# Side-chain replacements in a minibinder against a DUF4920 protein

A methionine at the start of a helix marks one part of the site studied here, which also takes in an extended strand and nearby loops. The target was a bacterial DUF4920 domain-containing protein, and the binder was a 92-residue minibinder. All structures and effects on binding reported here were computed, and none was measured.

Target sequence: MKRKIFGLLMAATLVLSQAAQAEQVLGKRPALKEVIKISTLLDHPENYLGKTIKIEGIAMDVCPTRGCWMKIKSDRKKESLLIKVDDGEMVFPMSARGKNMVIEGKLIKKMMPLKEVLELEEARAKKAGKPFDPSQFKGPRPMYMFHPTGVVVQD

Starting binder sequence: QKYYRLKLKKKGKVVYVYIELLPGAKKLKATIEVYTKKGKFLSETTATFNKPGQPFVMEQFLVSDIRLKIRIEYTDKNNNEKVRIYRIKVKP

Folding the sequences together gives this model.
């Protein structure tokens, strides 16, 4: 009885390859030891203006066009902080989304004029499926953002 | 060569730096430094590889001309440590 040798069946198993361990530092590596909670920062923002501080959190969104901003998740629910640089000062990678970020820099206060407040609140009402009532809003409104000097993107 | 794969591809305004350890080497450390054309430091990425099949990709958005310095340190199967340095100019 001659056994026919069937061709070698290569079972293609899907192997989930893990990426190499990596770290990316943007700008100057953070050197401060203390991490200020984003919730603490946003509850008492005037205490931190003009000071160099370190924060951390998971990147939620990154600017898809120029990499000049990202949003970092707070330790408190439904809260985020905008991290913003001038174009070309620092370039946040799209791959930062979902990663822990360690960020050193300064809190910046901007006053949002009423026109911009109304545009923001109209968009929120539309997204929530709610009517928009401009009489409920006032301006100028303080807006806080974080200007980094250095970022560690942790894998 | 048999130790690692290093590739650059530009797609639109993004350059991708691909690095993979190959079976001819035991381990590898890559250091990718990004500078502006005028020499201002922008970022440093380090990646370590302890077995073949661990690809790594760095994405770099091109706002302006950049300079890449890529340092590859690897150990071959005879435990010889080797260093290769690449200096690459990239335009948007």
């Amino acid at each position: 009885m001659k056994r026919k040798i069937f061709g070698l069946l290569m079972a293609a198993t899907l192997v989930l390859s893990q990426a190499a361990q990596a770290e990316q530092v943007l700008g100057k590596r953070p050197a401060l030891k203390e991490v200020i909670k984003i919730s603490t920062l946003l509850d008492h923002p005037e205490n931190y203006l003009g000071k160099t501080i370190k924060i951390e959190g998971i990147a939620m969104d990154v600017c898809p066009t120029r990499g000049c901003w990202m949003k970092i998740k707070s330790d408190r629910k439904k809260e985020s902080l905008l991290i913003k640089v001038d174009d070309g000062e620092m370039v946040f990678p799209m791959s930062a989304r979902g990663k822990n970020m360690v960020i050193e820099g300064k809190l910046i206060k901007k006053m949002m004029p009423l026109k911009e407040v109304l545009e923001l609140e109209e968009a929120r009402a539309k997204k929530a499926g709610k009517p928009f009532d401009p009489s409920q809003f006032k301006g100028p409104r303080p807006m806080y953002m974080f200007h980094p000097t250095g970022v560690v993107v942790q894998d | 060569q048999k130790y690692y794969r290093l590739k650059l591809k530009k797609k639109g305004k993004v350059v991708y730096v691909y690095i993979e350890l190959l079976p001819g080497a035991k381990k590898l450390k890559a250091t990718i430094e990004v500078y502006t054309k005028k020499g201002k430091f922008l970022s440093e990425t380090t990646a370590t590889f302890n077995k073949p099949g661990q690809p790594f990709v760095m994405e770099q958005f091109l706002v302006s001309d950049i300079r890449l310095k890529i340092r590859i340190e690897y150990t071959d199967k005879n435990n010889n440590e080797k260093v290769r340095i690449y200096r690459i100019k990239v335009k948007p």

In the starting model, the binder's fourth strand ran alongside the target's, with binder L42, E44, T46 and T48 forming backbone hydrogen bonds to target G27, V25, E23 and Q21, respectively. On the fifth strand, binder E59 hydrogen-bonded to the backbone of that methionine, target M94, and its neighbour S95, while binder F61 rested against target T65, R66 and V91. Each mutant was made from, and compared with, the working design, meaning the best one up to that point.

## V63A

The binder replacement V63A was expected to reduce affinity. V63, in a loop, had leaned on target V91, whereas alanine kept no consistent contact. The smaller side chain probably fell short of this nonpolar surface.

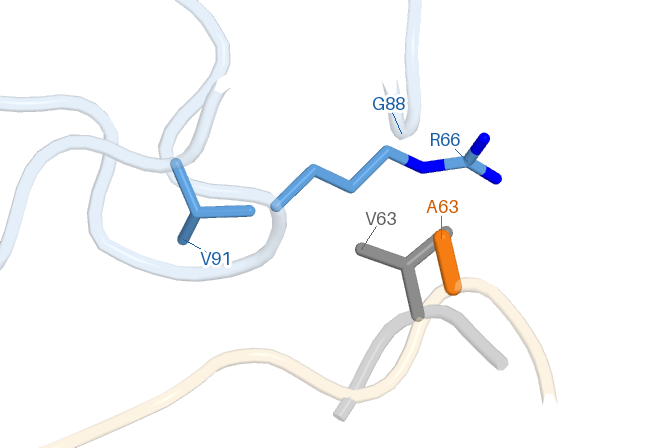
Binder V63A near target R66, G88 and V91, with the old side chain in gray, the new one in orange and target residues in blue. Each close-up shows one of several predicted models, with close polar atoms joined by dashes; some don't hold up in repeat predictions, and the text doesn't count them.

## T46H

With T46H, the modelled interface deteriorated. Both residues made the fourth-strand backbone hydrogen bond to target E23, so the contacts did not explain the loss. Threonine's β-branched shape favors strands, and histidine may have supported this one less well.

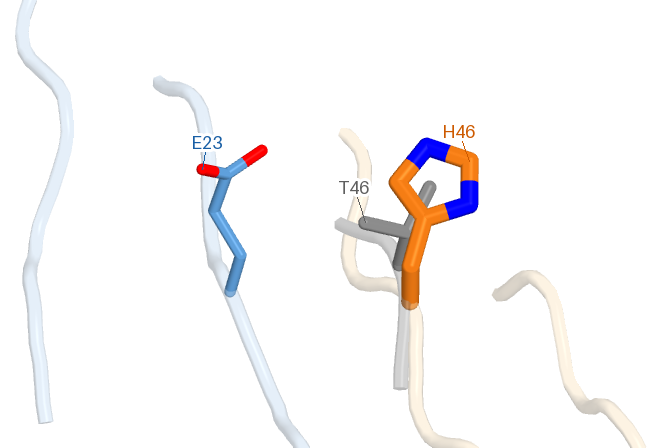
Binder T46H beside target E23.

## E44R

Predicted binding was stronger for E44R, which became the working design. The fourth-strand backbone hydrogen bond to target V25 persisted, and arginine added no contact. Removing a negative charge from a strand paired with the one carrying target E23 may have eased repulsion.

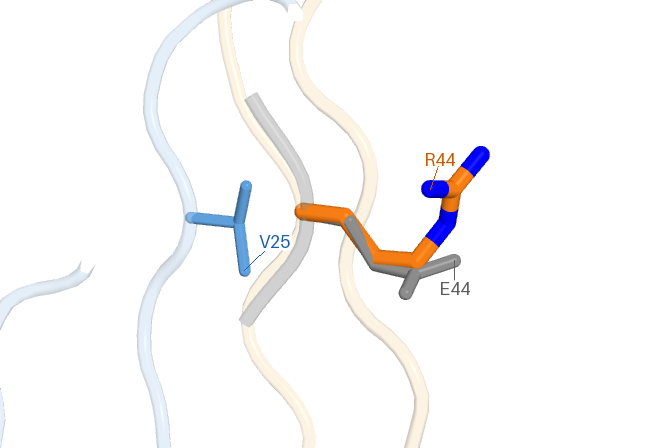
Binder E44R beside target V25.

## E59I

The E59I mutant was expected to be a much weaker binder. In the working design, fifth-strand E59 only grazed target M94 and S95, while isoleucine grazed P93 instead. Such light contacts alone did not account for the loss. However, the start of a helix exposes backbone NH groups that suit a carboxylate, and isoleucine cannot accept their hydrogen bonds.

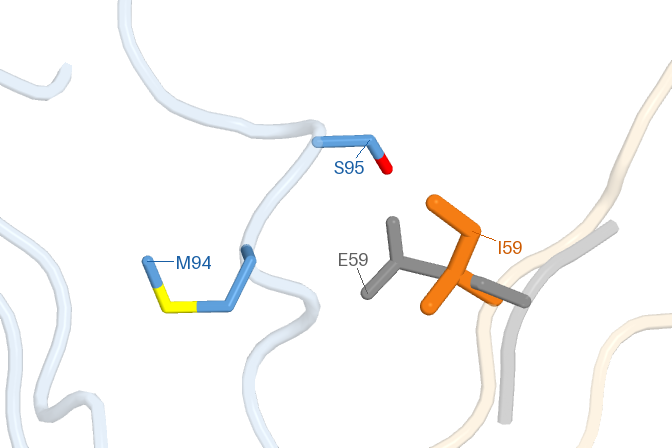
Binder E59I near target M94 and S95.

## N50E

N50E left predicted binding essentially unchanged and was not kept. Neither residue at this binder loop position made steady contact with the target, so the added charge apparently had little to act on.

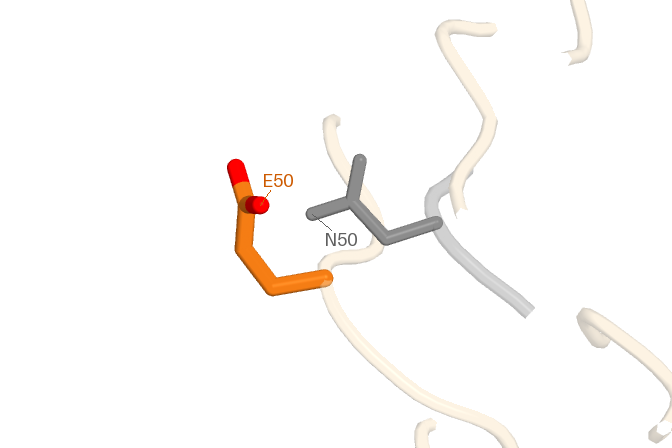
Binder N50E, with no target residue close enough to be drawn.

## F61Y

The modelled interface was about as good with F61Y as without it. Tyrosine lay against target T65, R66 and V91, as the fifth-strand phenylalanine had, and its hydroxyl found no hydrogen-bond partner on the target. Elsewhere, binder F41 lost contact with target G27. The replacement was set aside.

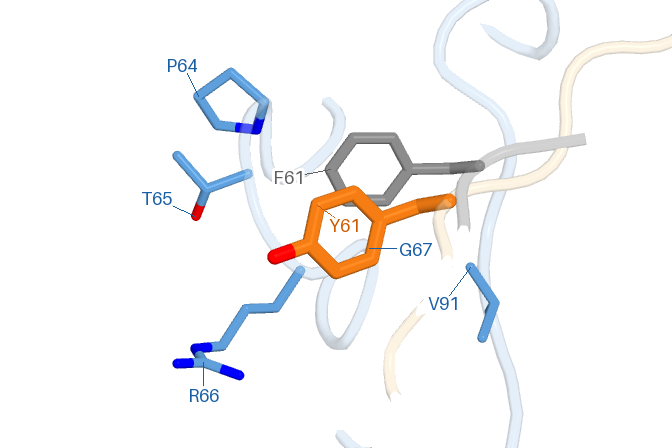
Binder F61Y among target P64, T65, R66, G67 and V91.

## V63N

V63N was expected to have little effect on affinity and was not adopted. In the working design, valine only brushed target R66, G88 and V91, whereas asparagine lay against R66 and hydrogen-bonded to its backbone. Binder F61 also gained contact with target P64, while binder F41 lost G27. Together with the alanine result, this suggested that the position needed enough reach to meet the target, by either polar or nonpolar means.

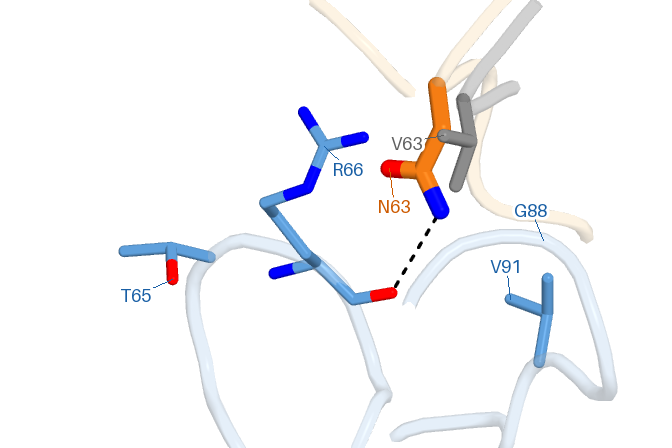
Binder V63N near target T65, R66, G88 and V91.

## R44I

Predicted binding held level with R44I, and the working design kept arginine. Isoleucine preserved the backbone hydrogen bond to target V25 and also nestled against that residue, while binder Q54 gained contact with target A20. Since a neutral residue did about as well, the earlier gain may have owed more to losing glutamate than to acquiring a positive charge.

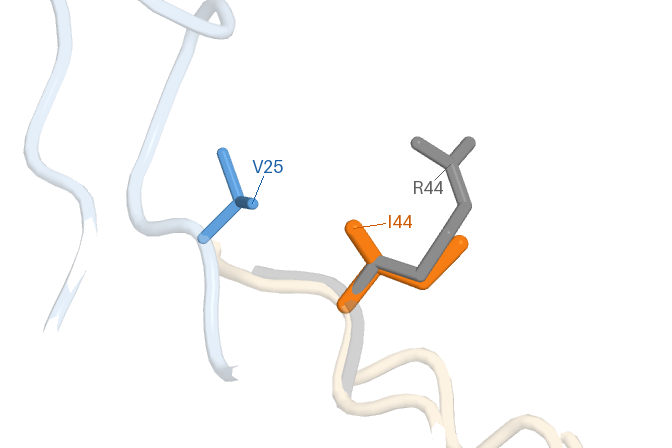
Binder R44I beside target V25.

## Q54M

Q54M made no appreciable difference to the modelled interface and was not carried forward. Glutamine and methionine both reached from a binder loop to target A19. That small side chain probably offered little extra surface for a more hydrophobic partner to cover.

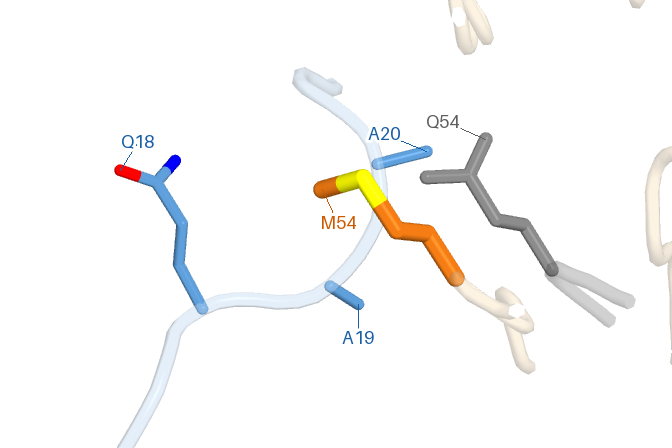
Binder Q54M near target Q18, A19 and A20.

## E59N

For E59N, predicted binding was far weaker. Asparagine skimmed target P93, M94 and S95, much as glutamate had skimmed the latter two. Polarity alone was evidently insufficient, and the shorter, neutral amide was probably a poorer match for the positive end of the helix dipole.

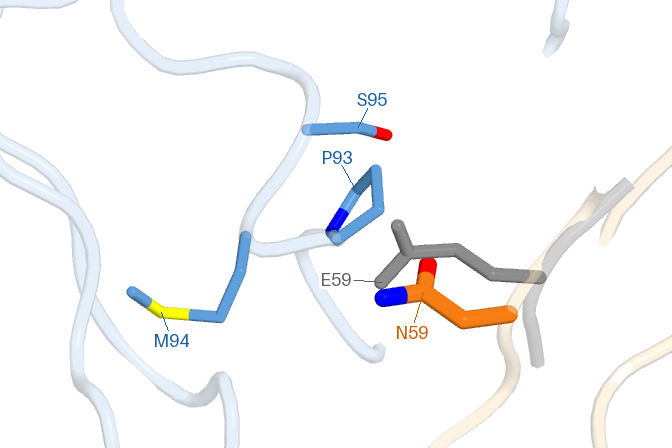
Binder E59N near target P93, M94 and S95.

## E59R

E59R was expected to reduce affinity sharply. Arginine kept just a faint contact with target M94, the binder shifted on the target, and binder F61 lost contact with target V91. A positive charge is poorly suited to the start of a helix. All three replacements here removed the carboxylate, which was the likeliest common cause of their large losses.

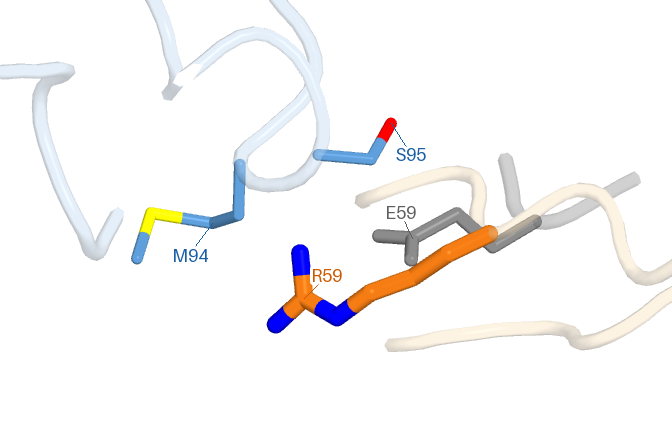
Binder E59R near target M94 and S95.

## F61H

The F61H mutant was predicted to bind about as well as the working design, which stayed in place. Histidine gave up phenylalanine's contacts with target R66 and V91 but stayed against T65 and hydrogen-bonded to its backbone. Binder Q54 also picked up target A20. The polar bond may have offset the lost nonpolar contact.

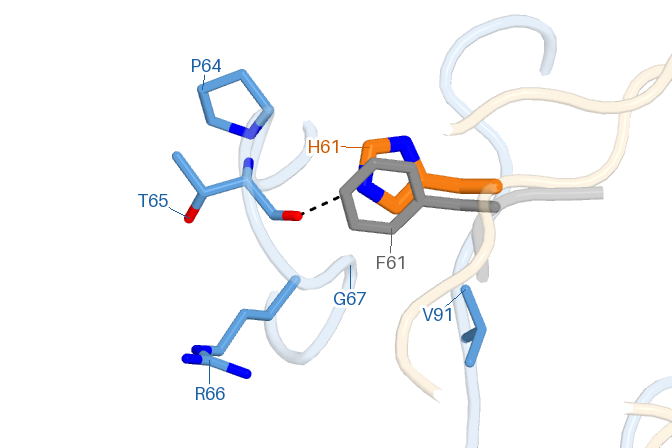
Binder F61H among target P64, T65, R66, G67 and V91.

## F61L

The modelled interface improved with F61L, which joined E44R in the working design. Leucine retained the contacts with target R66 and V91 and dropped the one with T65, so added contact did not explain the gain. Given that three aromatic residues had performed alike, a compact aliphatic side chain may simply have fitted between these target loops better than a flat ring.

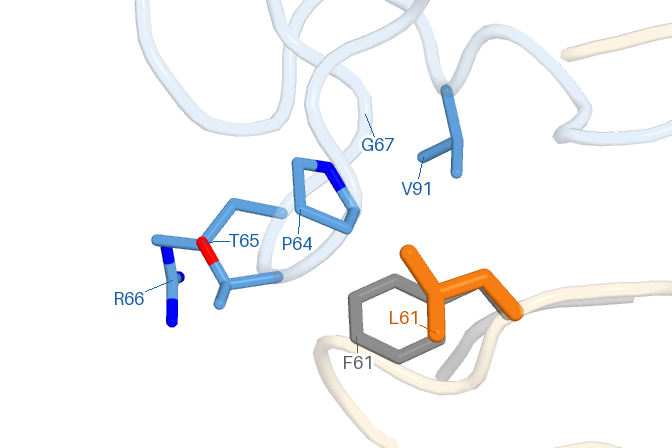
Binder F61L among target P64, T65, R66, G67 and V91.

## Q1M

Q1M was neutral for predicted binding and was not retained. The binder's first residue made no lasting contact with the target as either glutamine or methionine.

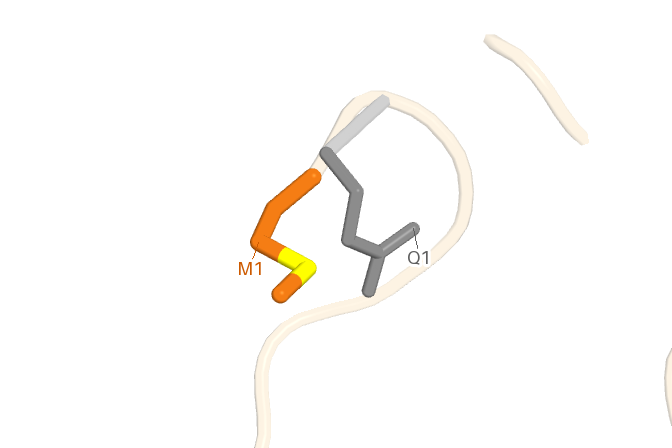
Binder Q1M, with the old binder laid onto the new pose and no target residue close enough to be drawn.

## L42H

Expected affinity hardly moved with L42H, so leucine remained. Histidine kept the fourth-strand backbone hydrogen bond to target G27, added contacts with L26, M90 and V91, and hydrogen-bonded to the V91 backbone. The cost of placing a polar ring among nonpolar residues may have cancelled the value of these additions.

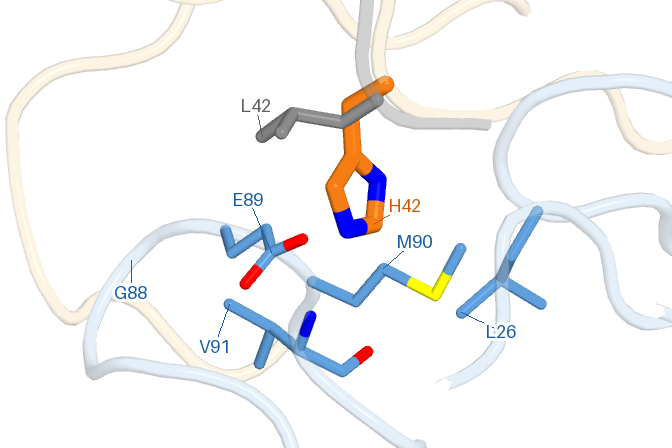
Binder L42H near target L26, G88, E89, M90 and V91.

## K40E

Predicted binding was much the same after the charge reversal K40E, which was not taken up. The loop lysine had made glancing contact with target G88 and E89, and glutamate made none that lasted. Any attraction between the lysine and E89 therefore appeared to be minor.

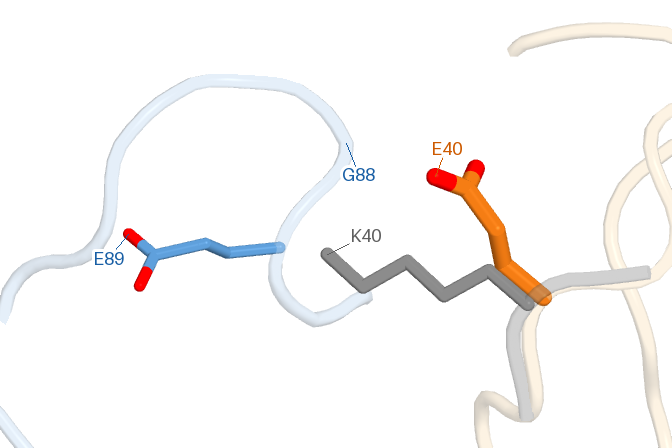
Binder K40E near target G88 and E89.

## F56V

F56V was expected to be neither a stronger nor a weaker binder and was set aside. Valine, like the fifth-strand phenylalanine, sat against target A22, suggesting that a large ring was unnecessary. Other contacts were traded: binder K40 hydrogen-bonded to the backbone of target G88, binder N50 formed a backbone hydrogen bond with target A19, and binder K51 also met A19. Meanwhile, binder Q54 and E59 lost their contacts with target A19 and P93, respectively.

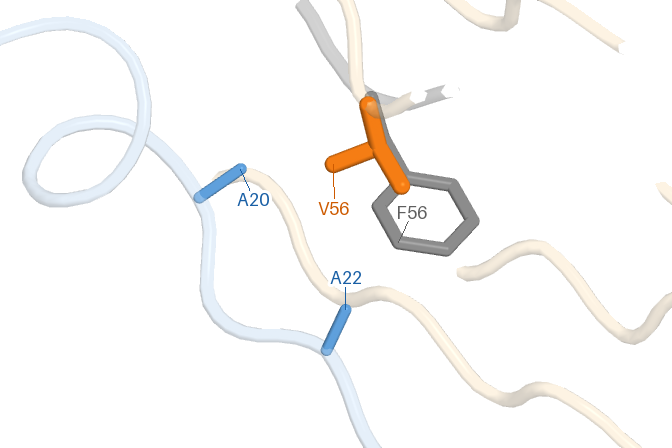
Binder F56V near target A20 and A22.

## T46I

With T46I, the modelled interface stayed comparable, and threonine was kept. The backbone hydrogen bond to target E23 remained, and binder T48 gained a hydrogen bond to the backbone of target Q21. Isoleucine shares threonine's β-branching while histidine does not, which supported the inference that shape mattered more here than the hydroxyl.

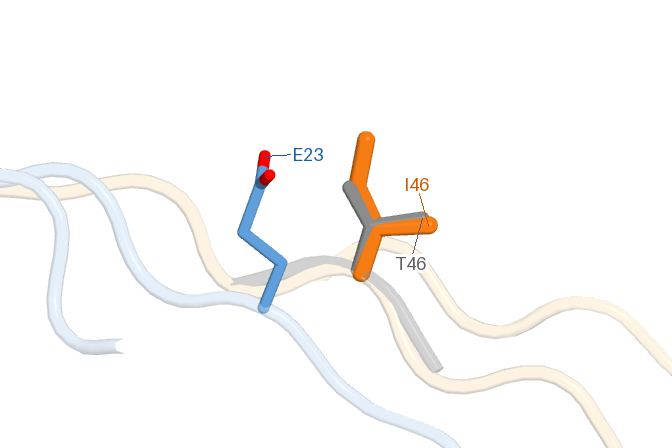
Binder T46I beside target E23.

## The resulting complex

The best design carried E44R and F61L. It was expected to be a much stronger binder than the starting design, and its interface was modelled with confidence.

Final binder sequence: QKYYRLKLKKKGKVVYVYIELLPGAKKLKATIEVYTKKGKFLSRTTATFNKPGQPFVMEQLLVSDIRLKIRIEYTDKNNNEKVRIYRIKVKP

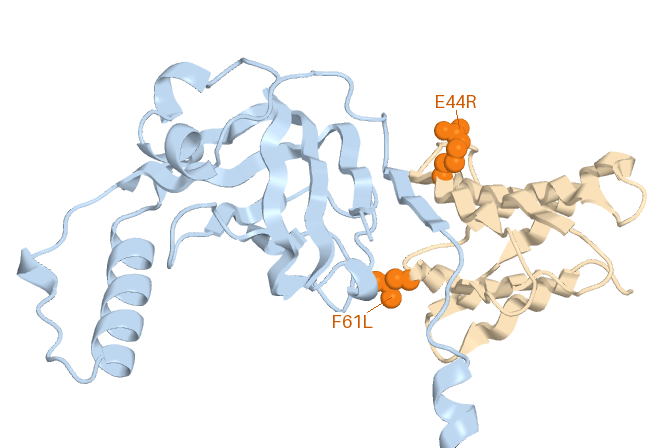
The whole final complex, with the target in pale blue, the binder in pale orange and the side chains that differ from the start as orange spheres.

## What the predictions favored

The predictions favored a binder strand paired through positions 42, 44, 46 and 48 with the target backbone from G27 to Q21. Along it, arginine or isoleucine was preferred to glutamate at 44, and β-branched threonine or isoleucine to histidine at 46. Binder S43, T45, F49, Q54 and F56 lay against target L26, Q24, A20, A19 and A22, respectively, and replacements at 54 and 56 were tolerated.

The clearest preference was for glutamate at binder position 59, which in the final model touched target P93 and hydrogen-bonded to S95 and to the backbone of M94 and S95. Leucine suited position 61, against target R66 and V91, better than an aromatic ring did, and position 63 was served by valine or asparagine reaching the same region. The models argued most strongly against a nonpolar, shorter neutral or positive residue at 59, and also against alanine at 63, histidine at 46 and glutamate at 44.